Designing a nanobody against a Moraxella glutaredoxin-like domain

The target is the glutaredoxin-like domain (DUF836) from Moraxella cuniculi: MSTILSPSTRLILAQLNTNKHLLSHAHPDGTQIIAEILACFTTTHAAKTWYLLGTDGCHLCQIATQTVNQALSIITNPPTLATLDLSDSSDLLLVDMLGSSIPILIANNRLLCYPFGLMDITQIINP

The starting nanobody, numbered sequentially along its chain, is: QVQLVESGGGLVQPGRSLRLSCAASGYDDEILSMAWYRQAPGKQRELVASIFIGGNTLYADSVKGRFTISRDNGKNTVYLQMNSLKPEDTAVYYCNVGGEKYWGQGTQVTVSS

In silico complex, binder last:
Amino acid sequence: MSTILSPSTRLILAQLNTNKHLLSHAHPDGTQIIAEILACFTTTHAAKTWYLLGTDGCHLCQIATQTVNQALSIITNPPTLATLDLSDSSDLLLVDMLGSSIPILIANNRLLCYPFGLMDITQIINP
Amino acid sequence: QVQLVESGGGLVQPGRSLRLSCAASGYDDEILSMAWYRQAPGKQRELVASIFIGGNTLYADSVKGRFTISRDNGKNTVYLQMNSLKPEDTAVYYCNVGGEKYWGQGTQVTVSS
């Protein structure tokens, strides 16, 4: 069994099914949680990168991508938006815990679970 | 009303095969992933295999090369072909779809000589 996710991260992520907004605000463990999530994927991080976690064939993921790109288009020197496919995760526990919550925007030490709109994204830019 | 109906379980000898089916009904939106889980007595429920709307699949290490998950386009039905069954595969098998909180009764698979 792959164990990239720490027990404390697992406990917090397990709560997303009942509280989709748990990580849409600053959280004391947010940096650790995001680092552990990203470690489940093969990524090469450029500085200032946001991630949209979804899956191929997902209509809501296409809508979410368009919404994020719209929000970024009005920012001077915006972050890069990269996509992650949950089916590529090296940790099966992550698939189990996040499969009902995608698409998820991972940005500025927050996880925004869909549905989200332009106003939600601007709030994480200007908290 | 959302319903998940598992079928295809049974008692088989080691080395034999079973094919599980799960029909999902009552969904108005696209189903992003469908999955099989299993729970053996005294153990936690574990993910066995997932198939995503785009066709990508994931398998637990313990079943790779022996089990195949597949999905029927347009029927919201997921299958688990289980080959080379071992006593360790004995469990109640459940299907689930992304976003669904409810679990059915599952289908019992027993592998015993």

All structures and binding outcomes here are computed predictions, untested by experiment.

The first candidate makes three swaps in the nanobody: Ser50Ile and Leu58Phe in CDR2, and Lys101Arg in CDR3. Together they are predicted to be damaging. The CDR2 swaps add hydrophobic bulk, while the third keeps a positive charge. Neither this candidate nor the starting design can be placed reliably on the target, so contacts offer no explanation, and no single swap can be blamed. The starting design remains the incumbent, the best design so far and the one from which the next candidate is made.

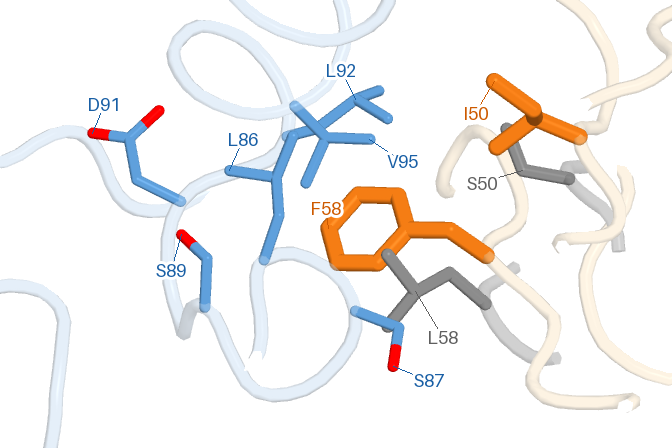
Leu58Phe and Ser50Ile near target Leu86, Ser87, Leu92 and Val95, with old side chains in gray, new ones in orange and target residues in blue. Here and below, any dashes link polar atoms that lie close in one sampled model; only those that persist from model to model count as bonds in the text.

Next comes Phe52Ile in CDR2, and the modelled interaction gets weaker. A flat aromatic ring gives way to a smaller, branched side chain, but the binding geometry is uncertain both before and after, so the loss cannot be traced to a contact. Phe52 stays.

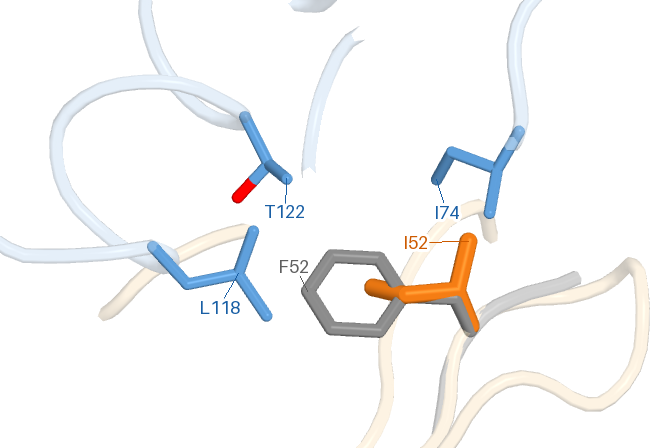
Phe52Ile, with the old binder laid onto the new pose, near target Ile74, Leu118 and Thr122.

With Leu32Tyr in CDR1, the nanobody is predicted to bind more weakly. Tyrosine brings both a ring and a polar hydroxyl to an aliphatic position. No dependable complex emerges to show what either would touch, and the swap is dropped.

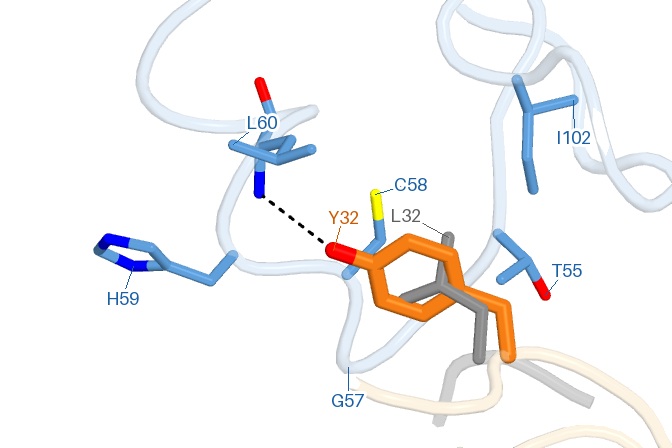
Leu32Tyr with target Thr55, Cys58, His59 and Ile102.

Leu32Phe, at the same position, is also predicted to be damaging, again without a settled pose. Phenylalanine lacks the hydroxyl, so the two results together suggest that aromatic size or shape suits this position less well than leucine, which is retained.

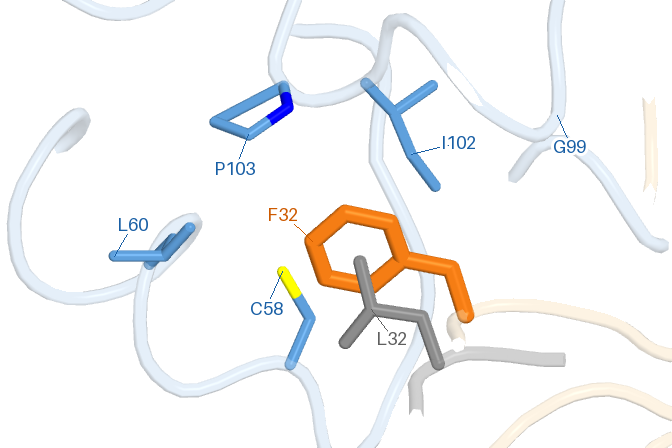
Leu32Phe with target Cys58, Leu60, Gly99 and Ile102.

Glu30Tyr in CDR1 weakens the modelled interaction. It exchanges a negatively charged carboxylate for a neutral aromatic group. The nanobody's placement is still too uncertain to supply a structural reason, and the incumbent is unchanged.

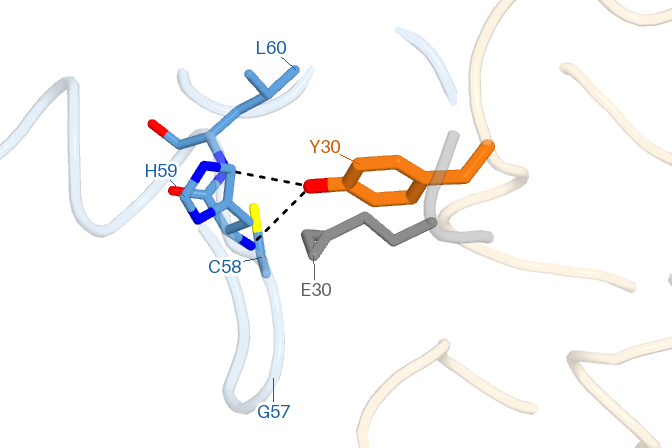
Glu30Tyr beside target Gly57, Cys58, His59 and Leu60.

Glu30Lys reverses the charge at that position and is predicted to be damaging. There are no trustworthy contacts to compare. Since lysine is also long, flexible and charged, the result hints that the acidic group itself matters. Glu30 is kept.

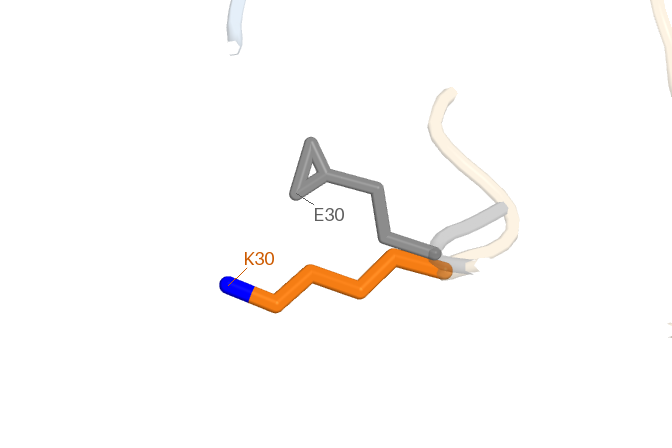
Glu30Lys, with the old binder laid onto the new pose and no target residue close enough to draw.

The next candidate carries Gly98Asn in CDR3 and is predicted to bind far more tightly. For the first time the nanobody takes up a well-defined position, in which the backbone of its Asn98 forms a hydrogen bond with the backbone of target Ser100. Notice that this bond does not use the new side chain. One plausible reading is that replacing the very flexible glycine favors a loop shape that fits the target. This candidate becomes the incumbent.

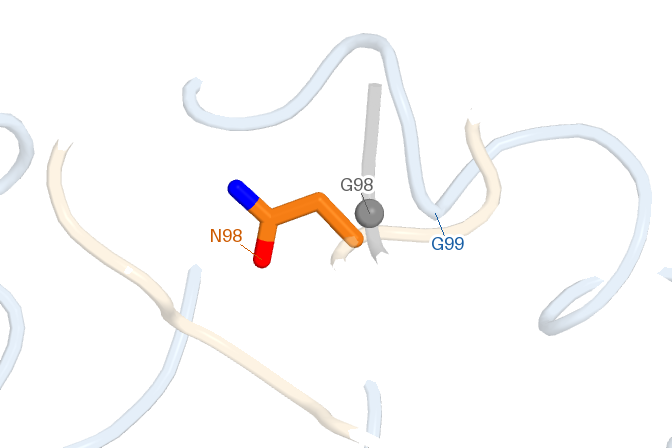
Gly98Asn next to target Gly99.

On that background, Glu30Ile in CDR1 makes the modelled interaction much weaker. In the incumbent, Glu30 lies against target Cys58 and His59 and hydrogen-bonds to the backbone of His59 and Leu60, where a loop runs into a helix. Backbone NH groups at the start of a helix often lack partners, and a carboxylate suits them well. Isoleucine's side chain cannot accept such bonds, which may be why the defined pose disappears. The swap is discarded.

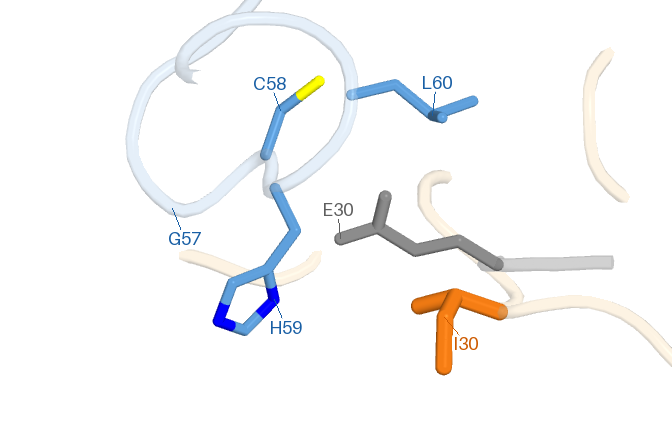
Glu30Ile, laid onto the earlier design's pose, with target Gly57, Cys58, His59 and Leu60.

Asn56Thr in CDR2 is predicted to be strongly damaging. The nanobody's Asn56 rests against target Ser87 and hydrogen-bonds to it, whereas the threonine variant has no reliable placement. Threonine is polar too, but it is shorter and branches close to the backbone, so reach and geometry probably count here. Asn56 stays.

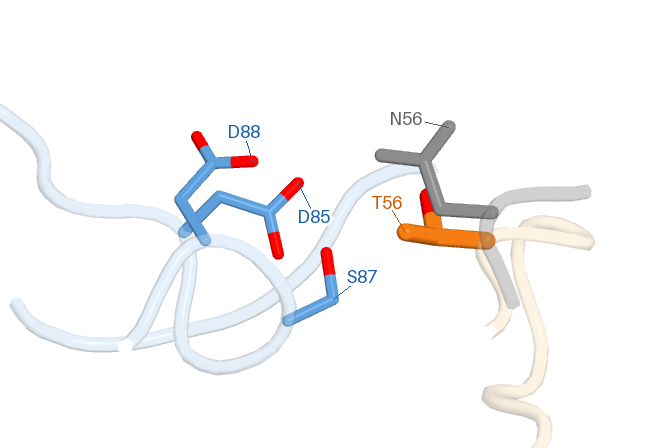
Asn56Thr with target Asp85, Ser87 and Asp88.

With Glu30Leu in CDR1, predicted binding is far weaker. The glutamate's hydrogen bonds to target His59 and Leu60 are unavailable to a leucine side chain, and the complex becomes uncertain. Four different replacements have now fared worse than glutamate, supporting the inference that the carboxylate is what this site needs. The incumbent stands.

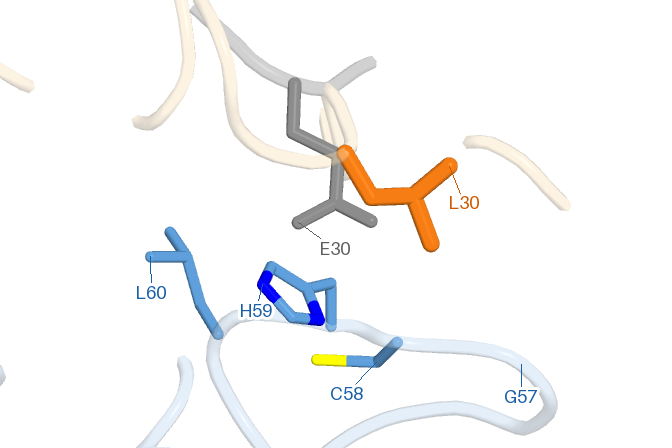
Glu30Leu beside target Gly57, Cys58, His59 and Leu60.

Tyr59Met in CDR2 is predicted to be damaging. The tyrosine only grazes target Leu92, and methionine does the same, so the contacts do not explain the difference. Tyr59 is retained.

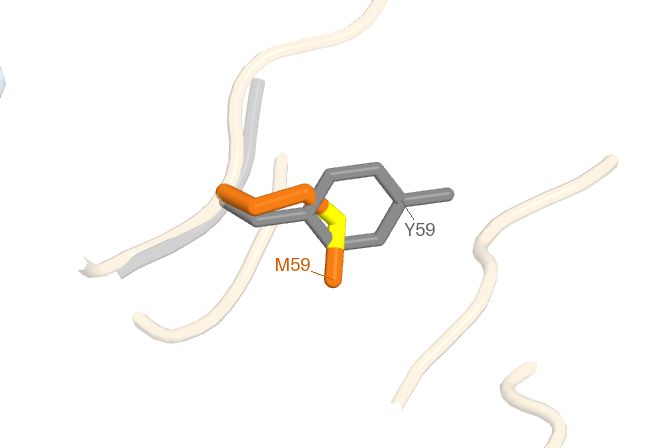
Tyr59Met, with no target residue near enough to be shown.

The following candidate combines Asn56His and Tyr59Asn in CDR2 with Lys101Ile in CDR3, and the modelled interaction gets much weaker. Beforehand, these nanobody positions respectively hydrogen-bond to target Ser87, brush Leu92 and lean on Asn17. Afterwards, no pose can be trusted. Positions 56 and 59 have each been sensitive to a different swap, but the loss cannot be apportioned among these three, and none is carried forward.

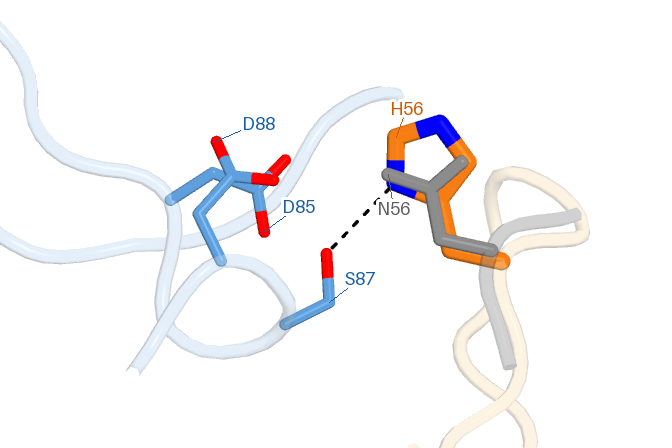
Asn56His with target Asp85, Ser87 and Asp88.

Lys101Arg in CDR3, now made alone, is predicted to be advantageous. Where lysine lies against target Asn17, arginine forms a salt bridge with Asp96 on a target helix. The charge is unchanged, so the gain probably comes from arginine's longer reach and its flat guanidinium group, which pairs well with a carboxylate. The first candidate includes this same swap, a reminder that a group's result on one background says little about each member on another. The incumbent now carries Asn98 and Arg101.

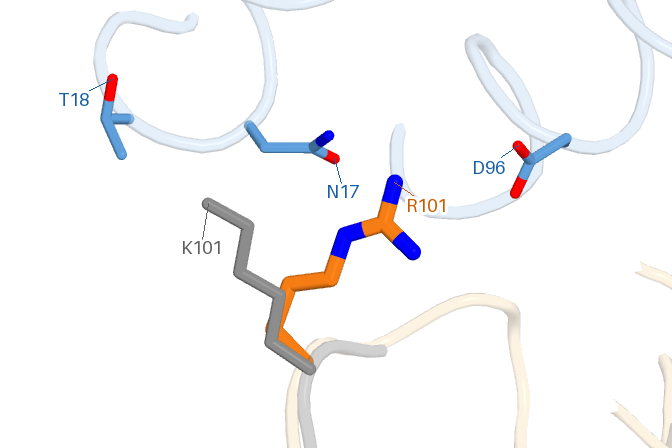
Lys101Arg with target Asn17, Thr18 and Asp96.

Ser33Ile in CDR1 is predicted to be tolerated, with binding about unchanged. Serine has no consistent partner, while isoleucine reaches target Gly99, whose lack of a side chain lets a nonpolar group approach the helix closely. Elsewhere, however, nanobody Leu47 loses contact with target Val95 and Asp96, and nanobody Leu58 parts from Val95. The gain and the losses may cancel, and the incumbent keeps its serine.

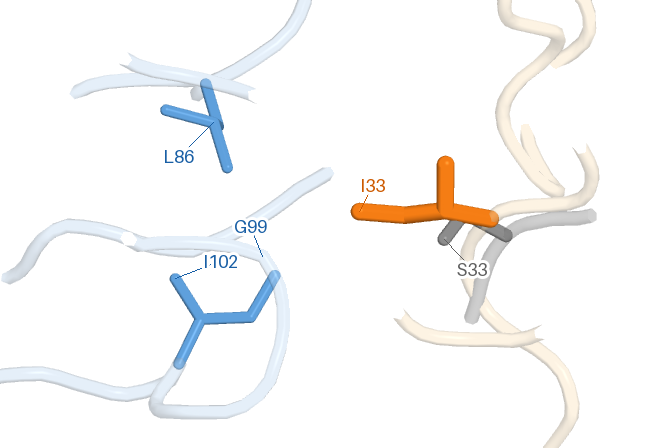
Ser33Ile with target Leu86, Gly99 and Ile102.

A candidate joining Leu32Ile in CDR1 with Ser50Arg and Ile53Leu in CDR2 is predicted to bind more weakly. Ile32 keeps leucine's contacts with target Cys58 and Ile102 and adds Thr55. Arg50 presses against target Val95, which serine only skims, and forms a salt bridge with Asp96. Leu53 adds target Cys58 to the existing Gly57 contact, and nanobody Glu100 now meets target Ser100.

Against these gains, the nanobody's framework loses packing, Tyr37 with target Asp96 and Leu47 with Val95 and Asp96. Perhaps the large arginine displaces these residues from the helix, though no swap is isolated here. Every swapped residue gains contacts and the design still falls behind, so it pays to inspect the whole interface. All three swaps are dropped.

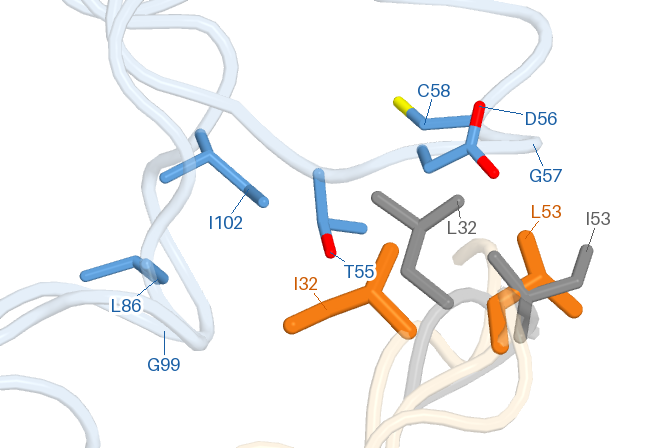
Leu32Ile and Ile53Leu with target Thr55, Gly57, Cys58 and Ile102.

Next, Ser33Ile in CDR1 accompanies Asn98Phe and Gly99Tyr in CDR3, and the modelled interaction gets stronger. Ile33 again gains a contact with target Gly99. Nanobody position 98 trades its backbone hydrogen bond to target Ser100 for phenylalanine packing across Val95, Gly99 and Ser100. Nanobody Tyr99 finds no lasting partner, whereas the glycine it replaces lightly touches target Ser100. There are costs: nanobody Glu30 loses its packing with target Cys58 and its bond to Leu60, and nanobody Leu58 loses target Val95.

Covering a shallow helical surface with an aromatic ring is a plausible source of the gain. Ser33Ile alone is about neutral, which points toward the CDR3 pair or the combination, but Phe98 cannot be credited individually. All three swaps enter the incumbent.

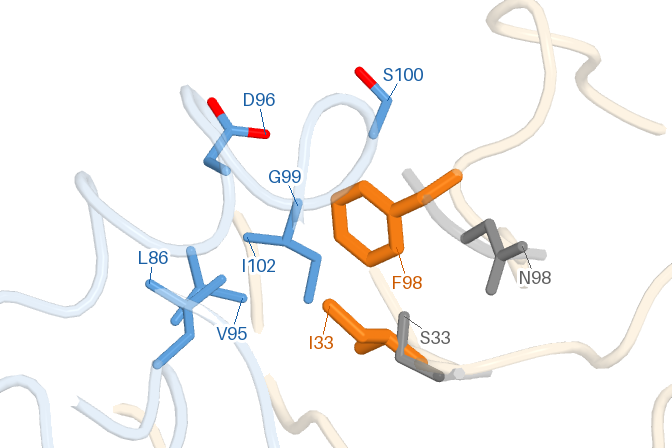
Asn98Phe and Ser33Ile with target Val95, Asp96, Gly99 and Ser100.

Gly54Ser in CDR2 leaves predicted binding about where it was. The glycine makes a backbone-to-backbone hydrogen bond with Asp56 in a target loop, while serine rests against that residue instead. Nanobody Glu30 also loses its packing with target His59. The exchange seems to bring no net benefit, and Gly54 is kept.

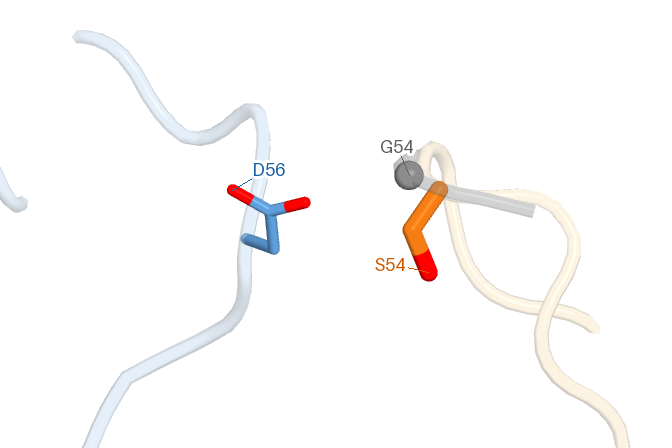
Gly54Ser next to target Asp56.

Leu58Asp in CDR2 is predicted to be severely damaging. Both side chains contact target Ser87 and Leu92, although nanobody Leu47 loses its hold on target Val95 after the swap. Having the same neighbors does not mean having the same chemistry. Aspartate probably gives up favorable contact with water to sit beside the nonpolar Leu92, with no positive partner to repay that cost. The nanobody retains Leu58.

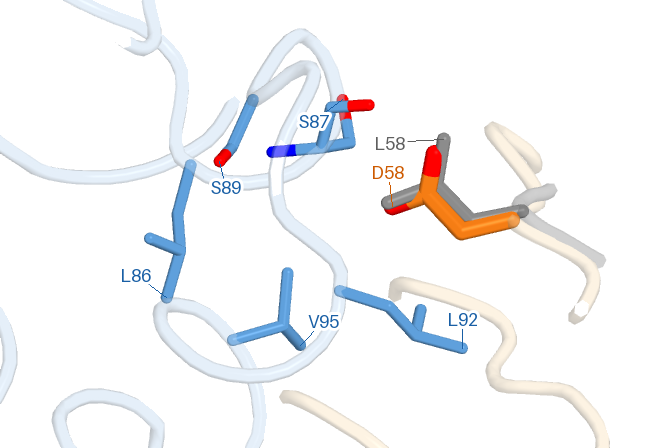
Leu58Asp with target Leu86, Ser87, Leu92 and Val95.

Asn56Lys in CDR2 is predicted to be tolerated, with no clear change in binding. Lysine stays against target Ser87 but exchanges the hydrogen bond there for a salt bridge with Asp88, and nanobody Glu30 regains contact with target Cys58. Unlike the short threonine, lysine apparently reaches a substitute partner. That only matches the incumbent, so the swap is not adopted.

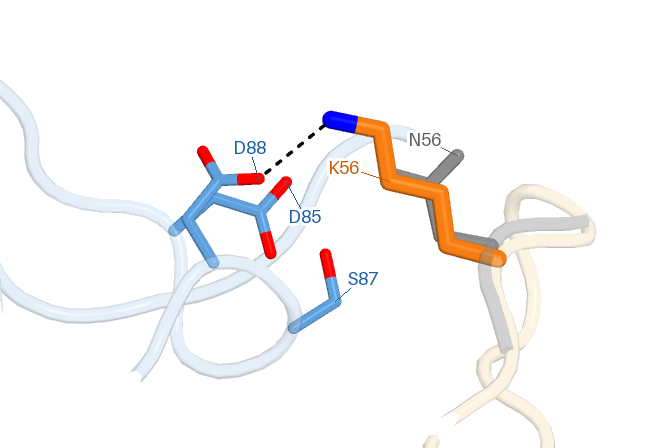
Asn56Lys with target Asp85, Ser87 and Asp88.

The best design overall therefore differs from the start by Ser33Ile, Gly98Phe (by way of asparagine), Gly99Tyr and Lys101Arg. It is predicted to bind far more tightly than the starting nanobody, and its interface is modelled with confidence.

Its sequence is: QVQLVESGGGLVQPGRSLRLSCAASGYDDEILIMAWYRQAPGKQRELVASIFIGGNTLYADSVKGRFTISRDNGKNTVYLQMNSLKPEDTAVYYCNVFYERYWGQGTQVTVSS

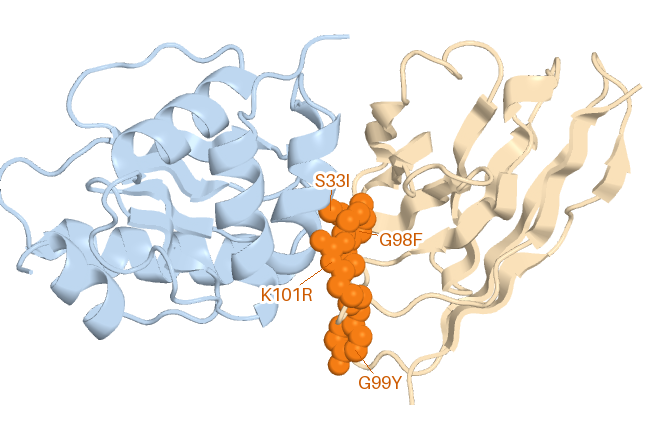
The whole final complex, with the target in pale blue, the binder in pale orange and side chains that differ from the start as orange spheres.

The predictions favor a binder that engages two regions of this target. Along the stretch from target Thr55 to Leu60, they favor glutamate at nanobody position 30, which in the final model bonds to the backbone of His59. Nanobody Leu32 supplies aliphatic packing against target Cys58 and Ile102, Ile53 covers target Gly57, and Gly54 makes a backbone bond with target Asp56.

Across the largely helical surface from target Leu86 to Ser100, they favor hydrophobic side chains. Nanobody Leu47, Phe52 and Leu58 between them cover target Leu86, Leu92 and Val95, while Ile33 and Phe98 close over target Gly99. Polar partners complete this patch, with nanobody Tyr37 bonding to target Asp96 and Asn56 to target Ser87, although lysine at 56 does about as well. Arginine is favored over lysine at nanobody position 101, but its salt bridge is not among the final model's main contacts.

The predictions argue against glycine at nanobody position 98, loss of the carboxylate at 30, threonine at 56 and aspartate at 58. With less structural explanation, they also disfavor aromatic rings at 32, isoleucine at 52 and methionine at 59. New contacts bring no predicted gain in the candidates that also loosen the framework's packing against target Val95 and Asp96, so that packing appears worth preserving.